Researcher: The target is an ATPase from Prochlorothrix hollandica, possibly just one domain, and the binder is a 64-residue minibinder.

Target sequence: MVAGTREPGGKYEEALPLLERSLAIREQELGANDPSTATSLNNLALLYQSMGRYEEALPLFQRAVEIATQTLGPDHPNTQLFKQNLQILRDSLNP

Starting binder: MPPLKELSPAEREELFRIFREGGDEFGEATRRAAARLGLSPREVQHYRVDFLVEVAREELRRRR

Where do they meet?

Modeller: On a mostly helical target surface, where leucines 18, 46 and 81 lie among polar and charged residues. The binder approaches with its second and third helices and a loop. All structures and outcomes here are computed, not measured.

Researcher: The first round gives the binder isoleucine in place of Thr30, lysine for Arg36, glutamate for Gln45 and phenylalanine for Ala56. Does that undermine its hold?

Modeller: Yes, severely, in the prediction. No reliable pose emerges. Phenylalanine may crowd the target's Ala15 and Leu18, where alanine sat, but no substitution is isolated. The starting design remains our baseline, the best so far.

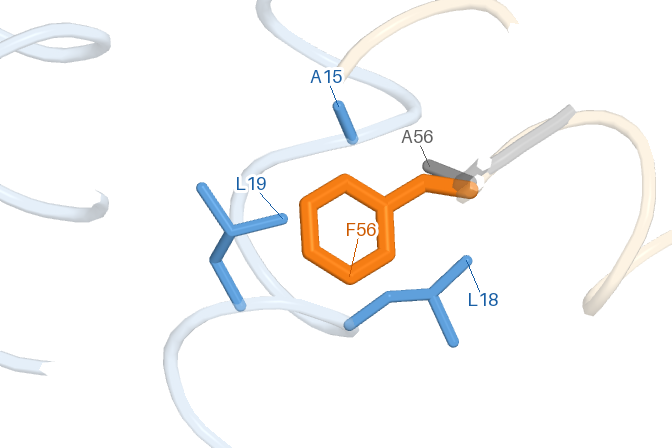
Phenylalanine for Ala56, overlaid on the earlier pose near target Ala15, Leu18 and Leu19, with old side chains gray, new orange and target residues blue. Dashes in these pictures mark polar contacts in a single prediction; the description keeps to bonds found in a majority of the models.

Researcher: Does tyrosine in place of Leu52 strengthen or weaken the complex?

Modeller: It weakens the predicted complex greatly, leaving no trustworthy pose. Leucine rests against the target's Asn43, probably with too little room for a ring.

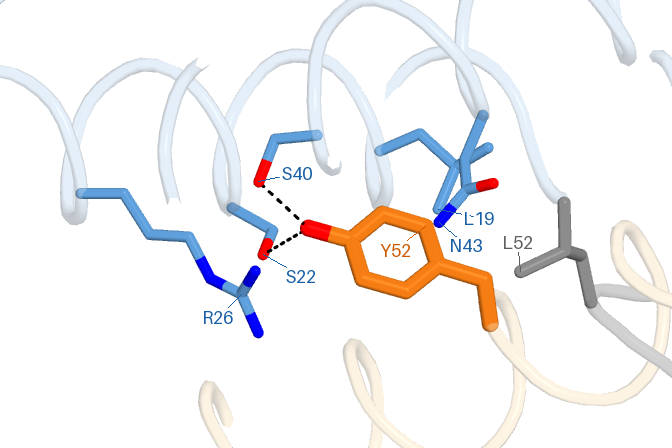
Tyrosine for Leu52, with target Leu19, Arg26 and Asn43.

Researcher: With aspartate in place of Glu25 and prolines for Phe26 and Glu28, where does the variant land?

Modeller: Above the baseline in predicted binding, so all three carry forward. Asp25 hydrogen-bonds to the target's Asn78, which glutamate only grazed. Pro26 trades phenylalanine's contact with target Asn43 and backbone bond to Asn78 for a seat against Thr39, Asn78, Leu81 and Phe82. Pro28 settles against target Pro77. Prolines may steady the second helix's start, though the credit can't be divided.

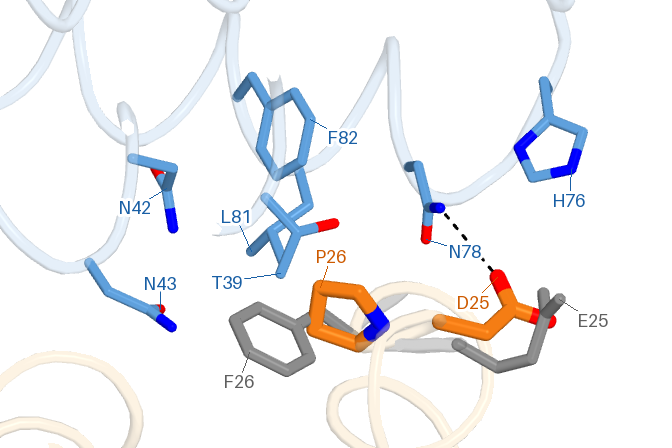
Proline for Phe26 and aspartate for Glu25, with target Thr39, Asn78, Leu81 and Phe82.

Researcher: Is arginine in place of Pro26 neutral?

Modeller: No, it's predicted to be very detrimental, with no dependable pose. A long, charged chain probably suits the greasy patch at target Leu81 and Phe82 poorly.

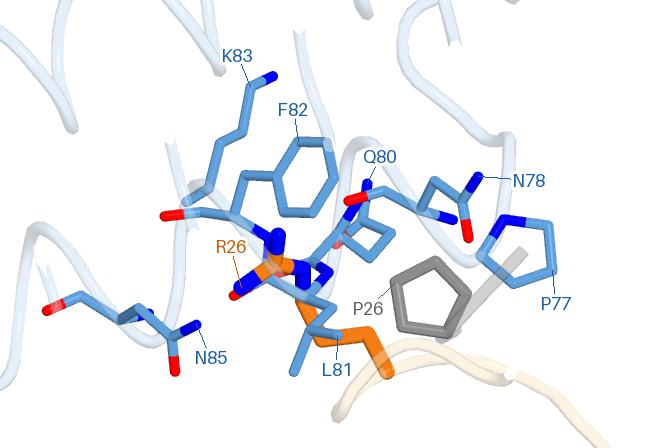
Arginine for Pro26, overlaid on the earlier pose near target Asn78, Leu81 and Phe82.

Researcher: Weaker or stronger with serine in place of Pro26?

Modeller: Neither, as modelled, so proline stays. Its packing disappears, as does Asp25's bond to target Asn78, but the backbones of binder Ser26 and Asp24 now bond to that asparagine, perhaps compensating.

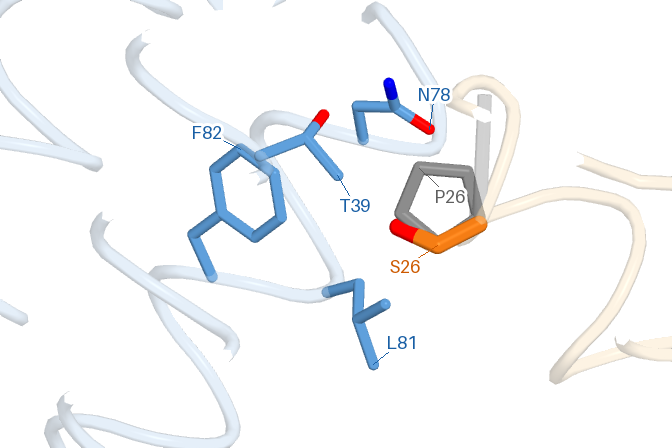
Serine for Pro26, with target Thr39, Asn78, Leu81 and Phe82.

Researcher: Does tryptophan in place of Val53, on the third helix, undermine the baseline?

Modeller: Yes, predicted binding drops. Tryptophan keeps valine's contacts with target Lys11 and Tyr12 and adds a hydrogen bond to Lys11's backbone. The contacts don't explain the loss.

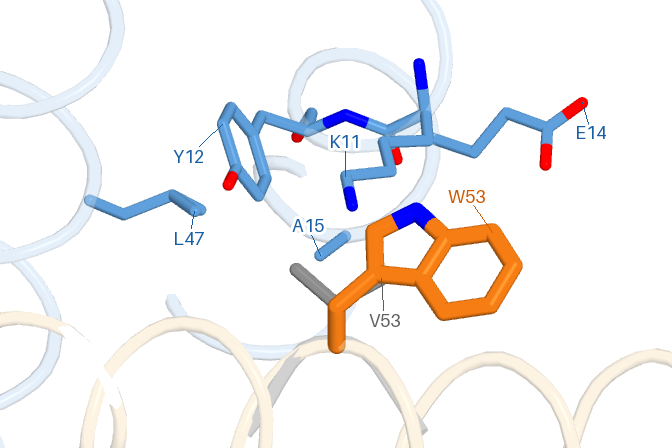
Tryptophan for Val53, with target Lys11 and Tyr12.

Researcher: Do leucine in place of Gly27, tyrosine for Arg48 and glycine for Val53 strengthen or weaken the complex?

Modeller: They weaken it sharply in the prediction, and no convincing pose remains. Gly27's backbone bonded to target Asn78, and Arg48 to target Asn43. Added bulk there, or lost valine packing, could be responsible.

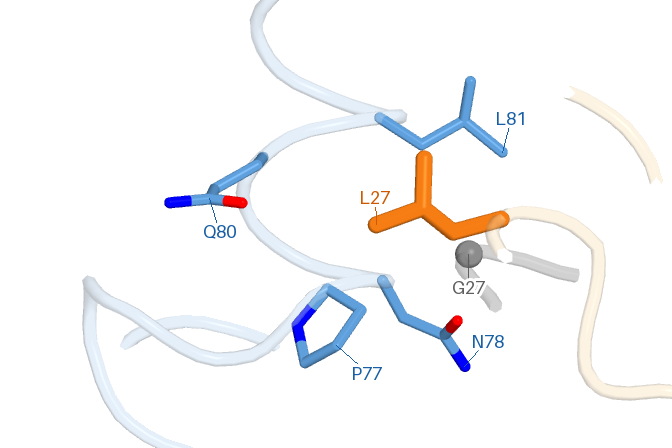
Leucine for Gly27, with target Pro77, Asn78 and Leu81.

Researcher: Where do we land with histidine in place of both Gly27 and Arg48, methionine for Arg31 and tyrosine for Arg63?

Modeller: Far below the baseline, as computed. His27 touches target Pro77 and Leu81 but loses the bond to Asn78. Met31 leaves target Pro77, His48 only brushes target Asn43 and Leu46, and Tyr63 finds no lasting partner. Binder Asp24 and Pro26 also lose contacts, suggesting that region is displaced.

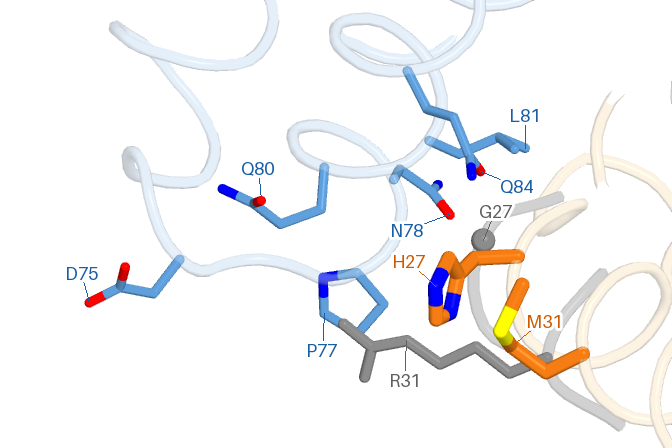
Histidine for Gly27 and methionine for Arg31, with target Pro77, Asn78, Leu81 and Gln84.

Researcher: Is aspartate in place of Thr30 neutral?

Modeller: No, it's predicted to be beneficial, and joins the baseline. Either residue lies against target Leu81. Binder Gln45 gains a hydrogen bond to target Gln49, while binder Arg42 and Arg48 lose contacts, so the reason is unclear.

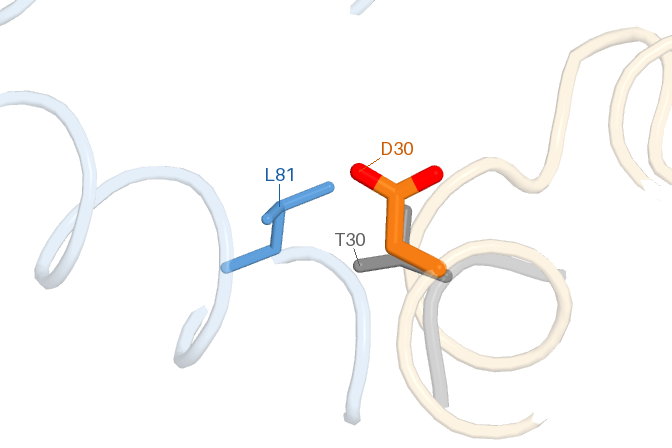
Aspartate for Thr30, with target Leu81.

Researcher: Weaker or stronger with phenylalanine in place of both Asp24 and Leu52, glutamate for Pro26 and tyrosine for Asp30?

Modeller: Much weaker, by prediction. Phe24 forfeits aspartate's salt bridge to target Arg26 and hydrogen bond to Ser36, and Glu26 loses proline's packing. Tyr30 keeps target Leu81 and Phe52 adds target Leu46. Losing the polar anchor plausibly contributes.

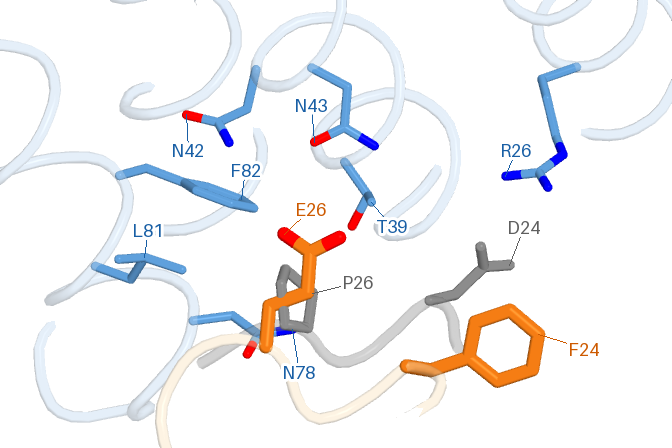
Glutamate for Pro26 and phenylalanine for Asp24, with target Arg26, Thr39 and Asn78.

Researcher: Does leucine in place of Ala56 undermine the baseline?

Modeller: Yes, it's expected to bind less well. Leucine keeps target Ala15 and Leu18 and reaches Leu19, but its bulk may hold the helices apart.

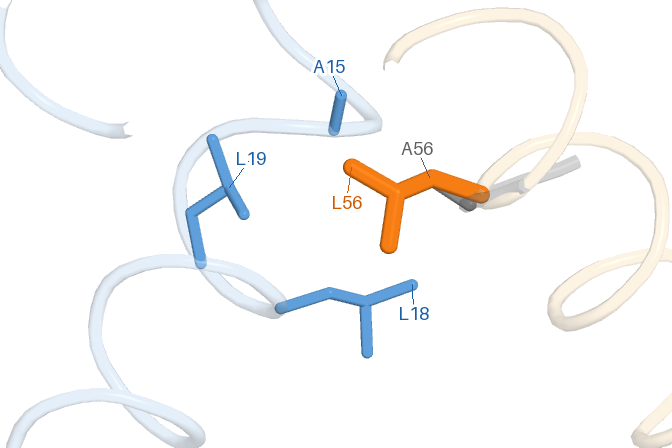
Leucine for Ala56, with target Ala15, Leu18 and Leu19.

Researcher: Do phenylalanine in place of Leu37, aspartate for Glu43, alanine for Val55 and glutamate for Leu60 strengthen or weaken the complex?

Modeller: They strengthen it in the prediction, and all carry forward. Glu60 still lies against target Leu18, leaves the like-charged Glu14 and forms a salt bridge with Arg21. The others make no persistent target contact, so glutamate is the likeliest contributor, though it isn't tested alone.

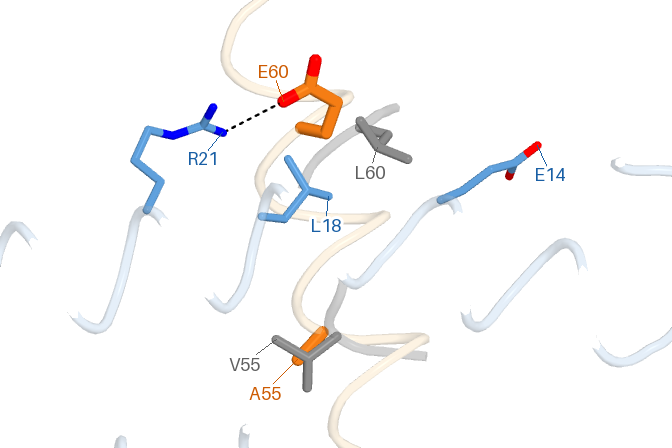
Glutamate for Leu60 and alanine for Val55, with target Glu14, Leu18 and Arg21.

Researcher: Where does the variant land with arginine in place of Gly27, asparagine for Arg31, isoleucine for Pro41 and histidine for Val49?

Modeller: Far below the baseline in predicted binding, without a credible pose. Val49 nestled against target Tyr12 and Leu46, where polar histidine may fit badly. The other positions met target Asn78, Pro77 and Gln84, so blame is uncertain.

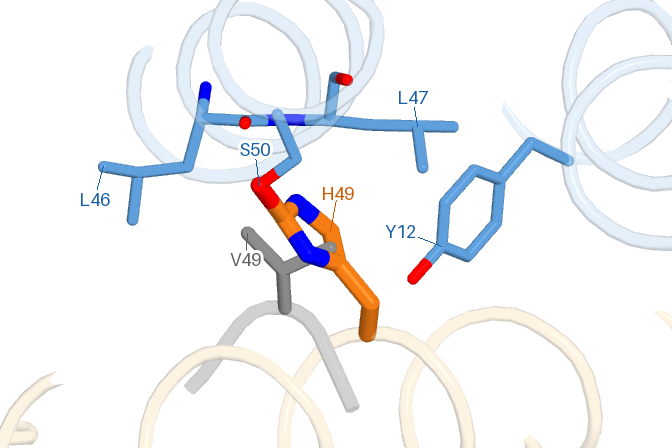
Histidine for Val49, with target Tyr12 and Leu46.

Researcher: Is it neutral to put tyrosine in place of both Asp24 and Pro26, and glutamate for Val53?

Modeller: No, it's computed to be very detrimental. Tyr24 cannot keep the salt bridge to target Arg26. Tyr26 bonds to target Asn43 but leaves Leu81 and Phe82, and Glu53 loses target Tyr12. Any of these might matter.

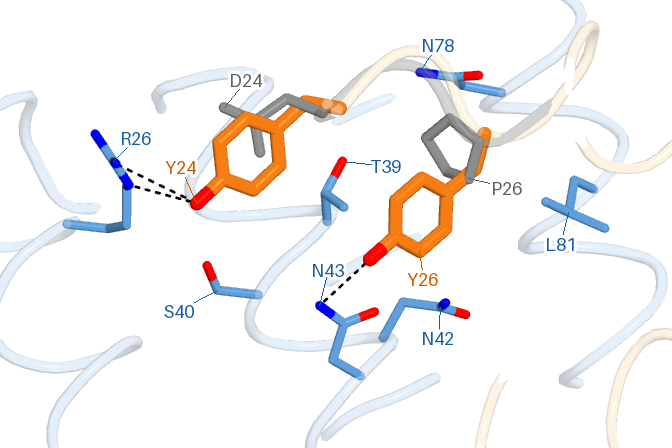
Tyrosine for both Pro26 and Asp24, with target Arg26, Thr39, Asn43 and Asn78.

Researcher: Weaker or stronger with methionine in place of Arg48?

Modeller: Weaker, as predicted. Both only skim target Leu46, so direct contacts offer no explanation.

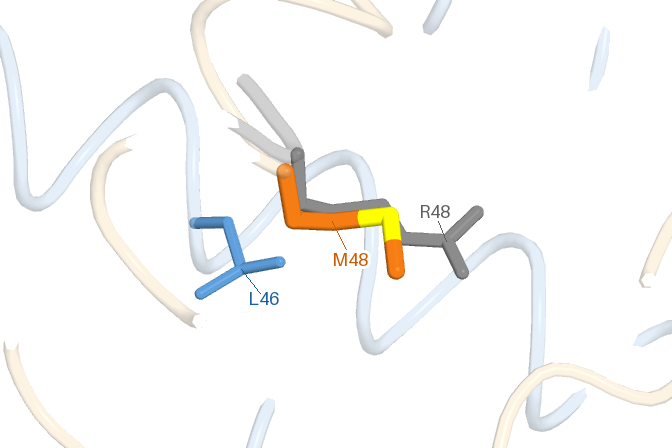
Methionine for Arg48, with target Leu46.

Researcher: Does phenylalanine in place of Gln45 undermine the baseline?

Modeller: Yes, predicted binding falls steeply. Glutamine lies against target Leu46 and Ile88 while hydrogen-bonding to Asn85. The ring keeps the greasy contacts and touches target Gln49, but cannot make that bond, and binder Arg42 loses target Ile88. This spot seems to need a polar tip.

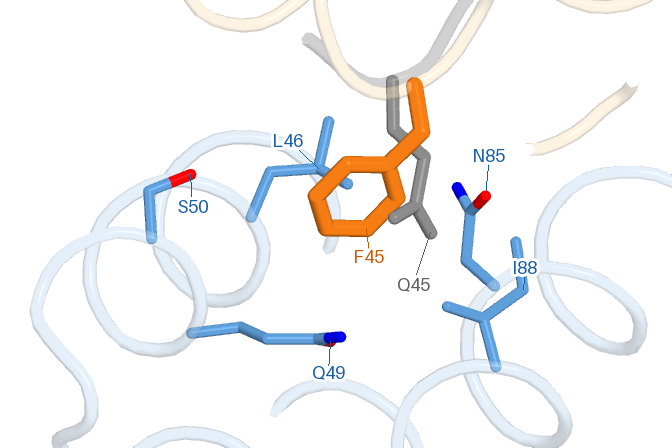
Phenylalanine for Gln45, with target Leu46, Gln49, Asn85 and Ile88.

Researcher: Does alanine in place of Pro26 strengthen or weaken the complex?

Modeller: Neither, in the prediction, so proline stays. As with serine, backbone bonds to target Asn78 may offset the lost packing and Asp25 bond. Binder Asp50 also loses its salt bridge to target Lys11.

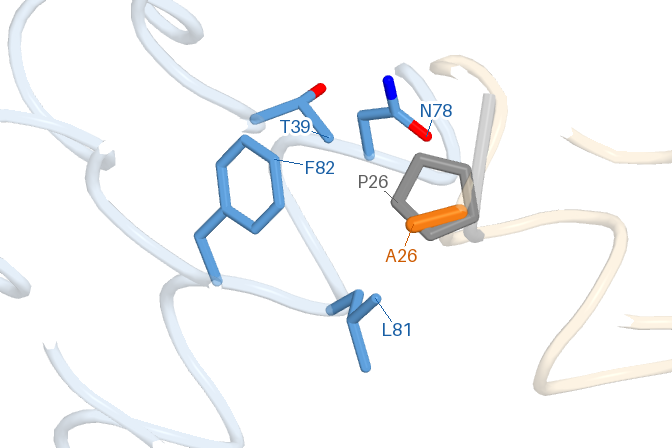
Alanine for Pro26, with target Thr39, Asn78, Leu81 and Phe82.

Researcher: Which design is best overall?

Modeller: The one carrying Asp25, Pro26, Pro28, Asp30, Phe37, Asp43, Ala55 and Glu60. It is predicted to bind far better than the start, with a confidently modelled interface.

Final binder: MPPLKELSPAEREELFRIFREGGDDPGPADRRAAARFGLSPRDVQHYRVDFLVEAAREEERRRR

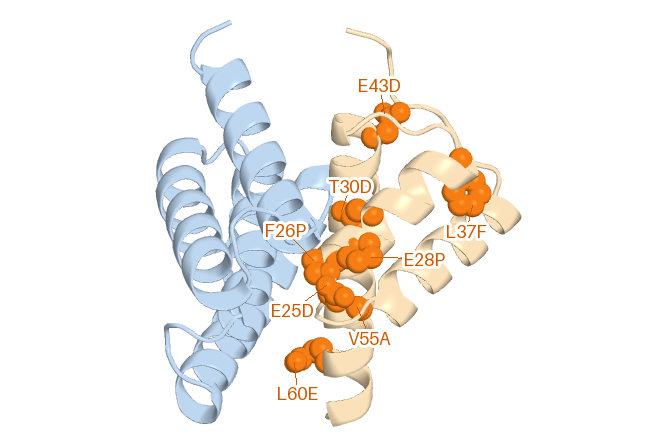
The final complex, target pale blue and binder pale orange, with side chains that differ from the start as orange spheres.

Researcher: What does this target want from a binder?

Modeller: The predictions favor acidic residues at binder positions 24 and 60, facing target Arg26 and Arg21. Around target Asn78, they favor Asp25, Gly27 and a small residue at 26, whether proline, serine or alanine, followed by Pro28 against target Pro77. The evidence for positions 24, 25, 27, 28 and 60 comes only from grouped substitutions. At 30, aspartate beats threonine.

Along the binder's third helix, they favor glutamine at 45 for target Asn85, arginine over methionine at 48, and modest nonpolar side chains: Val49 and Val53 against target Tyr12, Leu52 against Asn43, and Ala56 against Leu18. They disfavor arginine at 26, aromatic rings at 45, 52 and 53, and added bulk at 56, even where the larger residue makes extra contacts.